The binder covers a largely nonpolar patch on its target, a PqqD family protein from Actinomycetes. Target helices form most of this surface, with a stretch of strand and an adjoining loop along one side. The binder, a 92-residue minibinder, meets it mainly with its first and fifth helices. Every structure and binding outcome here comes from computation, and none from experiment.

Target sequence: MPVKPTAGVTAALLDDGRLELVSSTTGTRFRCDTVGAAMWIALRQHGGDVETAARTLAGAWESDPVNIRADLDVWVDELCDAGLVGATP

Starting binder sequence: SEKKNYIKVALKVFSNMEDEKVKKDKEFKKLVKKLSKVINENDDDKDEFEPDTIKEALKIVKELIKIVKKYEKGNPSGNALFLPILESAIAN

Folding the sequences together gives this model.
């Protein structure tokens, strides 16, 4: 169930490490801090596989993968609610 | 182009670290200057750095991350959480 940007969404990593997602279709702009940028990068590096991205983040952060997965799920839901990503079963 | 951008962002994040222990670390300061030099000496109009430049920059980034982790152990900043993921993206 990979998470993918919806059509027309672009991502820019800003100079300070924040991430900005922009939809050319809706004009929506979503800006997140460096943790959100890390979550995005991990998702993109693993083809939108939330489980693999969560394990990668948990390893890098030396943290409980269950807690990291929960945090990632919440963040992905925010992006979904903003119309910036979708998941295809 | 992606790795060039990631390396440049890494330099800016390291240069703007607010943690006083990190900022005052002599090896950290030396490595930031070294990374800046690698970028400046290789920053032409091309989309991407040469593979050897990426490898050199990545080595410096890894060392800088070790120093940040040393000082922020137990309560890592958002930058300390971000930088290892950025490093992995540069490597892959």
């Amino acid at each position: 169930m990979p998470v993918k940007p919806t059509a027309g969404v672009t991502a820019a990593l800003l100079d300070d490490g924040r991430l900005e997602l922009v939809s050319s279709t809706t004009g929506t702009r979503f800006r997140c801090d460096t943790v959100g940028a890390a979550m995005w990068i991990a998702l993109r590096q693993h083809g939108g596989d939330v489980e693999t991205a969560a394990r990668t983040l948990a390893g890098a952060w030396e943290s409980d993968p269950v807690n990291i997965r929960a945090d990632l799920d919440v963040w992905v839901d925010e992006l979904c609610d903003a119309g910036l990503v979708g998941a295809t079963p | 182009s992606e790795k060039k951008n990631y390396i440049k962002v890494a330099l800016k994040v390291f240069s703007n670290m607010e943690d006083e222990k990190v900022k005052k670390d002599k090896e950290f300061k030396k490595l930031v200057k070294k990374l800046s030099k690698v970028i400046n000496e290789n920053d032409d109009d091309k989309d991407e750095f040469e593979p050897d430049t990426i490898k050199e920059a990545l080595k410096i980034v890894k060392e800088l991350i070790k120093i940040v982790k040393k000082y922020e152990k137990g309560n890592p900043s958002g930058n300390a959480l971000f930088l290892p993921i950025l490093e992995s993206a540069i490597a892959n």

Each variant is built on the best design so far and compared with it, beginning with the starting binder.

## Variant 1: F82H

What does F82H do to complex formation with the target? Complex formation is predicted to be strongly disfavoured.

The binder's F82, on helix 5, nestles among the target's L13, G17, T34, A37 and A38. With histidine there, the model finds no reliable placement for the binder. A smaller, polar ring probably fills this mostly nonpolar pocket poorly and is costly to take out of water.

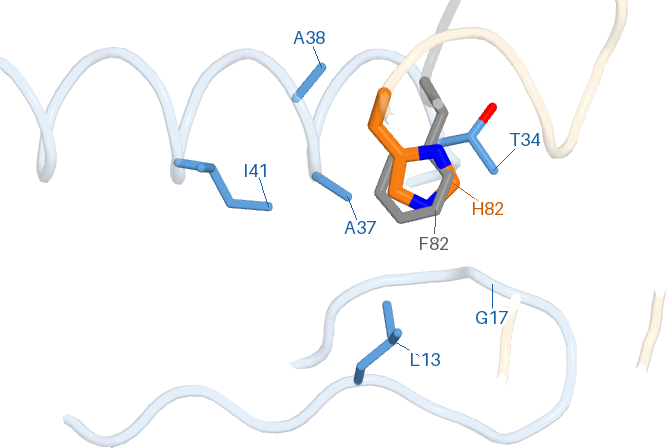
F82H beside target L13, G17, T34, A37, A38 and I41, with the old side chain gray, the new one orange and target residues blue. These views use one predicted model apiece and draw its polar contacts as dashes; only those that persist from model to model count as bonds in the text.

## Variant 2: I85Y

Hypothetically, would I85Y make this binder worse at binding the target or better? Much worse, the model predicts.

One turn further along helix 5, the binder's I85 rests against the target's A38, I41 and L57. Tyrosine leaves the arrangement of the complex uncertain. Its long, rigid ring and polar hydroxyl may be hard to bury where a compact hydrocarbon side chain fits.

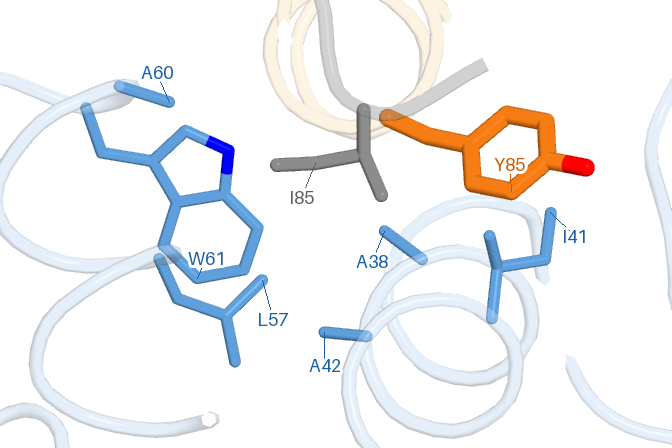
I85Y laid onto the earlier design's pose, with target A38, I41, A42, L57, A60 and W61.

## Variant 3: V9L

Does V9L affect how the binder binds the target? It seems to: predicted binding weakens.

The binder's V9, on helix 1, touches the target's L13, and leucine reaches G17 as well. On helix 5, F82 loses L13 and picks up the target's I41, while I85 gains A60. The longer side chain may nudge F82 from its preferred seat, a cost that the added contacts do not repay.

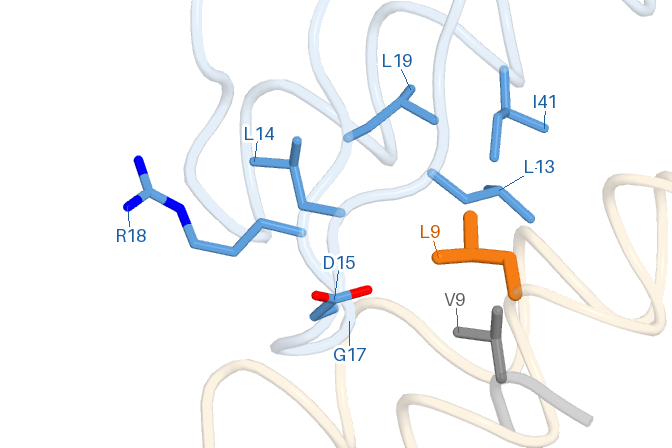
V9L with target L13, L14, D15, G17, R18, L19 and I41.

## Variant 4: K12E+L81H

Is the K12E+L81H variant worse at binding than the best design so far? Yes, it is predicted to be far worse.

The binder's K12, on helix 1, forms a salt bridge with the target's D15. Its L81, on helix 5, lies against the target's W61 and shares a backbone hydrogen bond with it. The variant has no dependable modelled position. Glutamate could repel D15, and histidine could sit poorly against W61, but their effects cannot be separated.

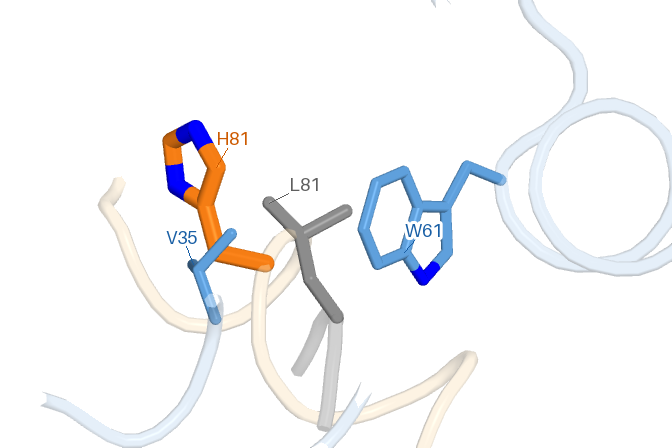
L81H laid onto the earlier design's pose, with target V35 and W61.

## Variant 5: L86W

Does L86W bring about stronger binding than that of the best design so far? No, predicted binding weakens sharply.

The binder's L86, on helix 5, only grazes the target's L13 and I41. With tryptophan, the model cannot settle on a complex. Light contact need not mean spare room, and the bulky double ring probably crowds either the target or the binder's own helices.

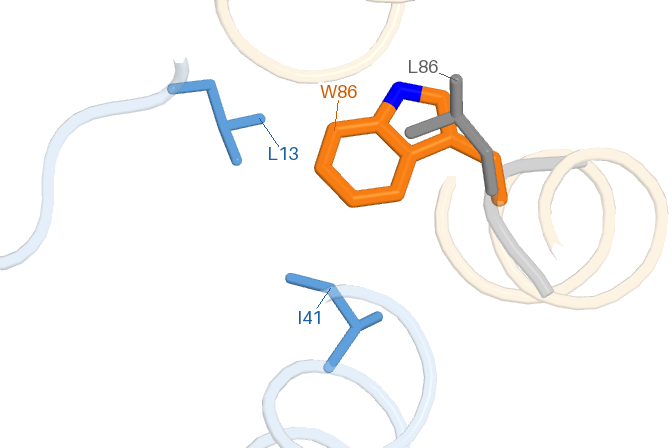
L86W with target L13 and I41.

## Variant 6: Y6F

Is Y6F likely to make the binder stickier toward the target? No, it is expected to be far less sticky.

The binder's Y6, on helix 1, leans on the target's L13. Phenylalanine differs only in lacking the hydroxyl, yet the binder can no longer be placed with confidence. The contacts do not explain this, since Y6 shows no hydrogen bond to the target.

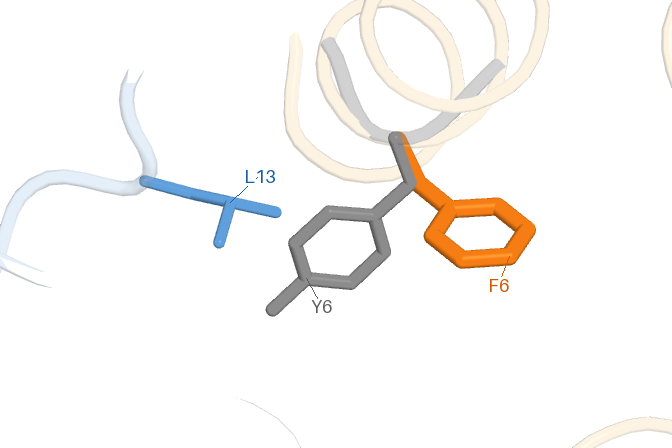
Y6F laid onto the earlier design's pose, with target L13.

## Variant 7: K12P

How does K12P bear on complex formation? It is predicted to leave complex formation about the same.

Proline still touches the target's D15 but cannot form the lysine's salt bridge, and the binder's F82 gains contact with the target's I41. Although proline often disturbs helices, the model tolerates it here. The salt bridge thus appears dispensable, perhaps because water competes for charges at the edge of an interface. The starting binder remains the best design so far.

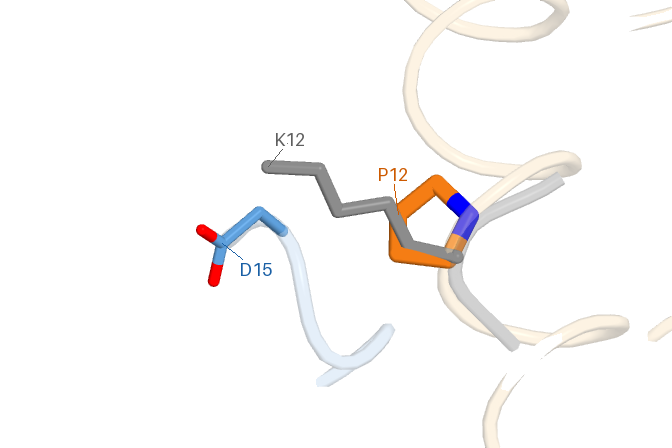
K12P with target D15.

## Variant 8: L81F

Would L81F make the binder worse or better at binding? Far worse, by prediction.

Like leucine, phenylalanine lies against the target's W61 and keeps the backbone hydrogen bond. The binder's I85 even gains the target's A60, but G78 loses its backbone hydrogen bond to the target's T34. A rigid ring may shift the start of helix 5 in a way that a more flexible chain avoids.

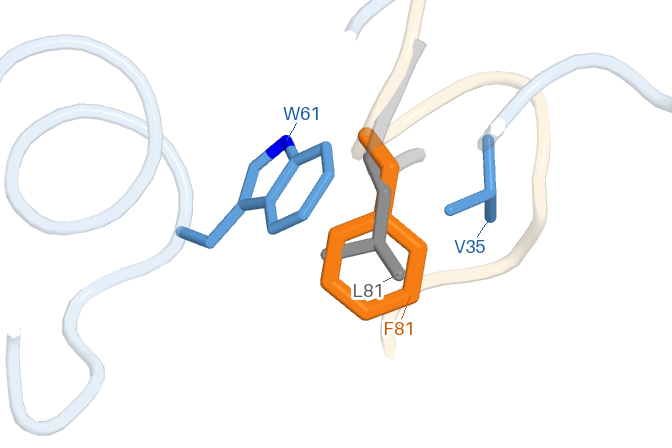
L81F with target V35 and W61.

## Variant 9: N79S+L81E

Does N79S+L81E affect binding to the target? It seems to: predicted binding weakens greatly.

Both positions lie early in helix 5, where the binder's N79 brushes the target's T34 and L81 covers W61. The variant yields no trustworthy pose. Serine shortens the reach toward T34, while glutamate puts a negative charge against an aromatic face. Either or both could be responsible.

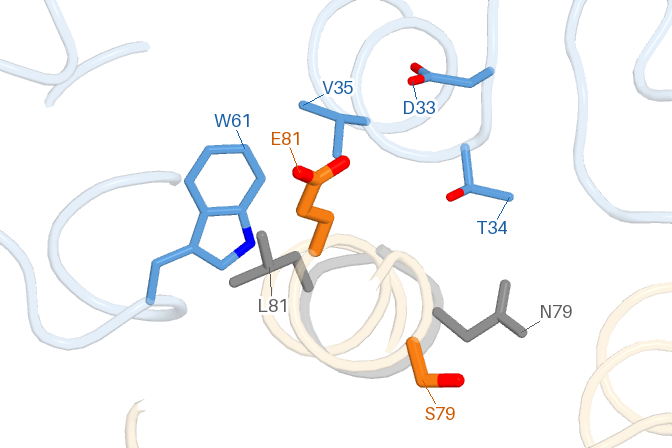
N79S+L81E laid onto the earlier design's pose, with target D33, T34, V35 and W61.

## Variant 10: N5Q

Is the N5Q variant worse at binding than the best design so far? No, it is predicted to be better.

The binder's N5, on helix 1, makes only glancing contact with the target's L13. Glutamine carries the same amide on a chain one carbon longer, and it hydrogen-bonds to the backbone of L13. That extra reach to the target's strand probably accounts for the gain. N5Q is carried forward.

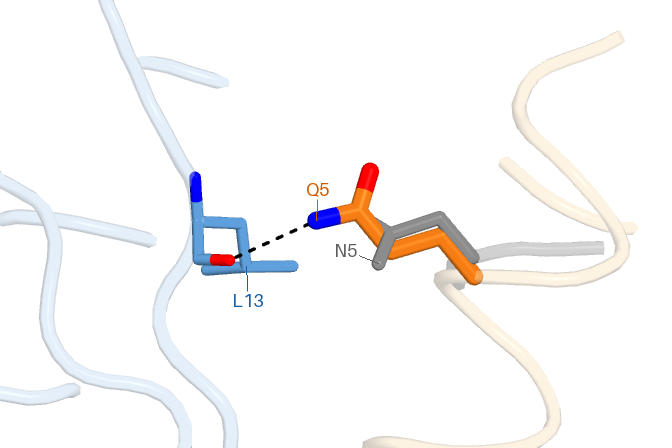
N5Q with target L13.

## Variant 11: P84I

Does P84I bring about stronger binding than that of the best design so far? Yes, stronger binding is predicted.

The binder's P84, within helix 5, hardly reaches the target's A60. Isoleucine settles against it, and the neighbouring I85 gains contact with the target's W61. The benefit plausibly comes from covering more nonpolar surface, and restoring a backbone NH may also steady the helix. P84I is kept alongside N5Q.

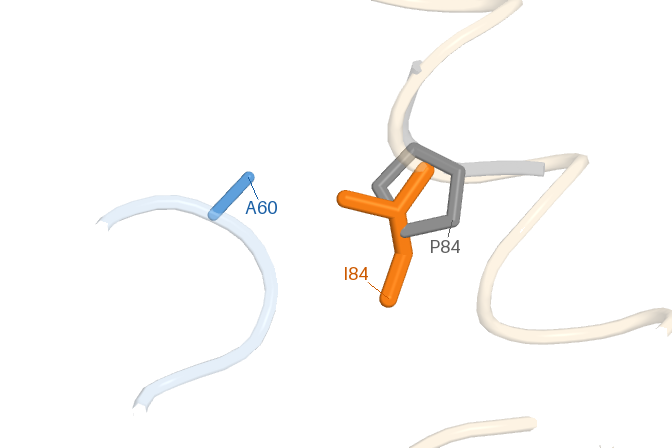
P84I with target A60.

## Variant 12: L81K+S88I

Is L81K+S88I likely to make the binder stickier toward the target? Yes, it is expected to be stickier.

Lysine at binder position 81 keeps both the contact and the backbone hydrogen bond with the target's W61. Further along helix 5, S88 has no lasting target contact, whereas isoleucine just reaches A60. The binder's N92, in the terminal loop, gains a hydrogen bond to the target's Q45.

A flexible, positively charged chain can suit a tryptophan face, which could explain why lysine is accepted where the variants with a ring or an acid fare badly. Neither substitution is tested alone, however, so the credit belongs to the pair. Both are carried forward.

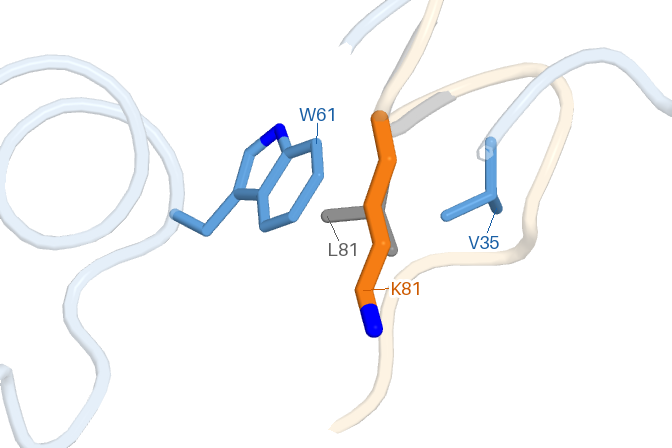
L81K with target V35 and W61.

## Variant 13: N79D

What does N79D do to complex formation? Complex formation is predicted to be essentially unaffected.

In the best design so far, the binder's N79 now hydrogen-bonds to the target's T34, and aspartate does the same. The binder's K12, which has drifted from the target's D15, touches it again. Similar size and a shared ability to accept a hydrogen bond probably make the two residues interchangeable. N79 stays.

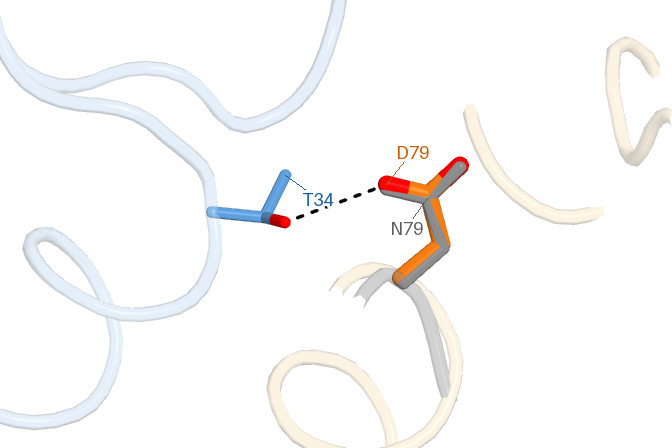
N79D with target T34.

## Variant 14: L11A

Would L11A make this binder worse at binding or better? Neither, according to the prediction.

Binder position 11 is on helix 1, but neither leucine nor alanine makes steady contact with the target. Trimming the side chain removes nothing from the interface, and alanine suits a helix well. The substitution is not kept.

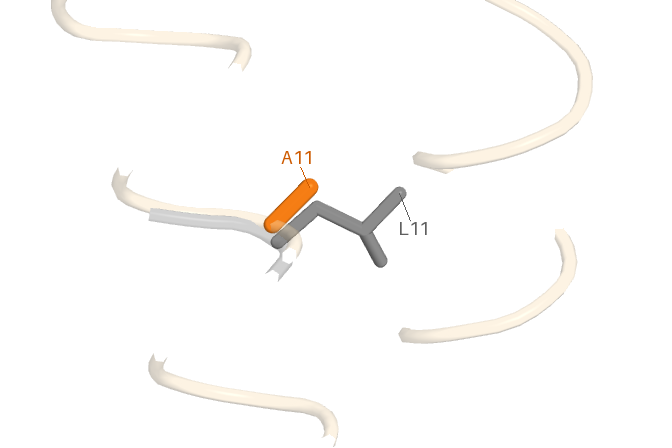
L11A, with no target residue close enough to be drawn.

## Variant 15: L86F

Does L86F affect how the binder binds the target? It seems to: modelled binding becomes much weaker.

Phenylalanine presses against the target's L13 and I41, which leucine only skims. The binder also gains contacts from K12 to D15, from F82 to I41 and, through a backbone hydrogen bond, from N79 to T34. However, F82 leaves the target's A38, and both A89 and N92 lose Q45.

The ring may act as a wedge that lifts the far end of helix 5. Together with L86W, this suggests there is too little room for an aromatic side chain. L86 stays.

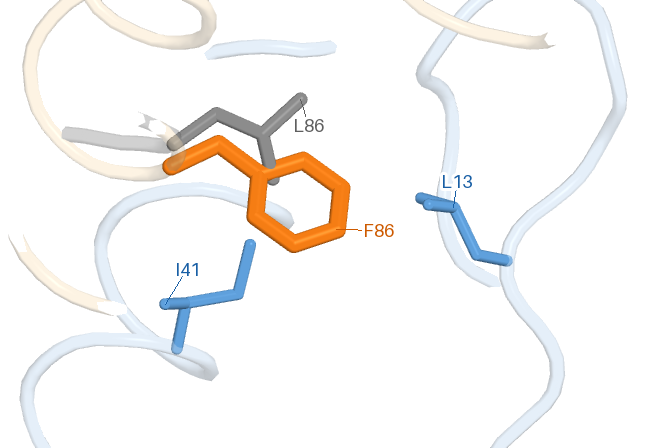
L86F with target L13 and I41.

## Variant 16: F82W

Is the F82W variant worse at binding than the best design so far? Yes, far worse in the prediction.

Tryptophan keeps contact with the target's G17, T34 and A38 but loses L13 and A37. The binder's Q5 gives up its hydrogen bond to L13, and G78 and N79 give up theirs to T34. New contacts from Y6 to the target's I41 and from K12 to D15 do not compensate. The pocket seems matched to phenylalanine, with histidine too polar and tryptophan too large, so F82 stays.

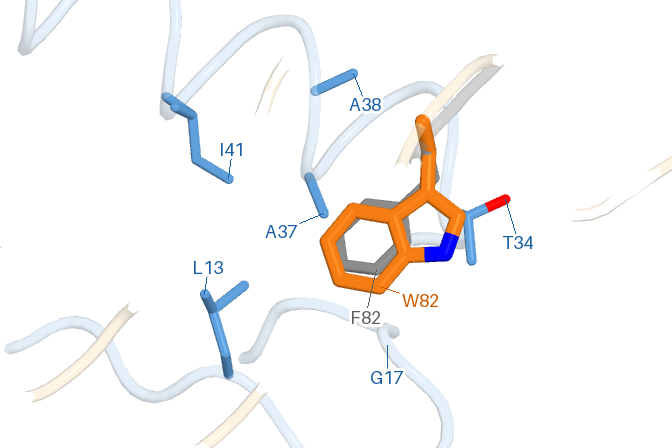
F82W with target L13, G17, T34, A37, A38 and I41.

## What this target wants from a binder

The best design overall is variant 12, which carries N5Q+L81K+P84I+S88I. It is predicted to bind far better than the starting binder, with a confidently modelled interface.

Final binder sequence: SEKKQYIKVALKVFSNMEDEKVKKDKEFKKLVKKLSKVINENDDDKDEFEPDTIKEALKIVKELIKIVKKYEKGNPSGNAKFLIILEIAIAN

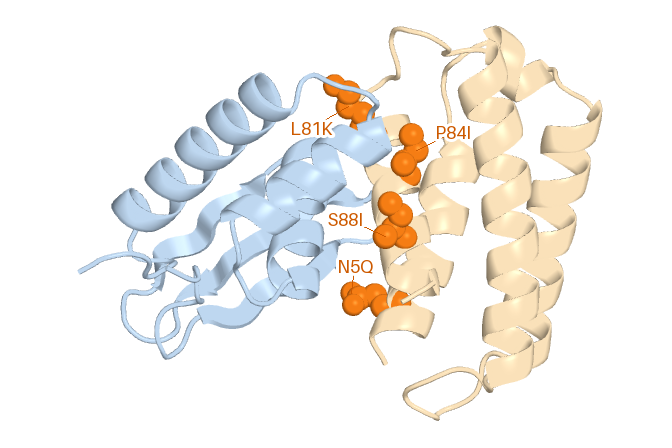
The whole final complex, with the target pale blue, the binder pale orange and the side chains that differ from the start as orange spheres.

The predictions favour a close-fitting nonpolar centre on binder helix 5. Position 82 needs phenylalanine for the pocket formed by the target's L13, G17, T34, A37 and A38. Isoleucine suits position 85, against A38, I41, L57 and W61, and position 84, against A60. A flexible chain at 81 covers the target's W61, with lysine favoured at least when paired with isoleucine at 88.

Around this centre, the favoured design holds the target's L13 with Y6, V9 and a glutamine at 5 long enough to reach the backbone. Hydrogen bonds secure both ends of helix 5: the binder's G78 and N79 engage the target's T34, while N92 engages Q45, which A89 also touches. Aspartate serves about equally well at 79, and neither leucine at 11 nor the salt bridge from 12 appears necessary.

The predictions argue against aromatic rings at binder positions 81, 85 and 86, histidine or tryptophan at 82, leucine at 9, and removing the hydroxyl of Y6. Acids at 12 and 81 are suspect, though each is tested only in a pair. Added contact is favoured where it leaves F82 seated and the hydrogen bonds to the target's T34 intact.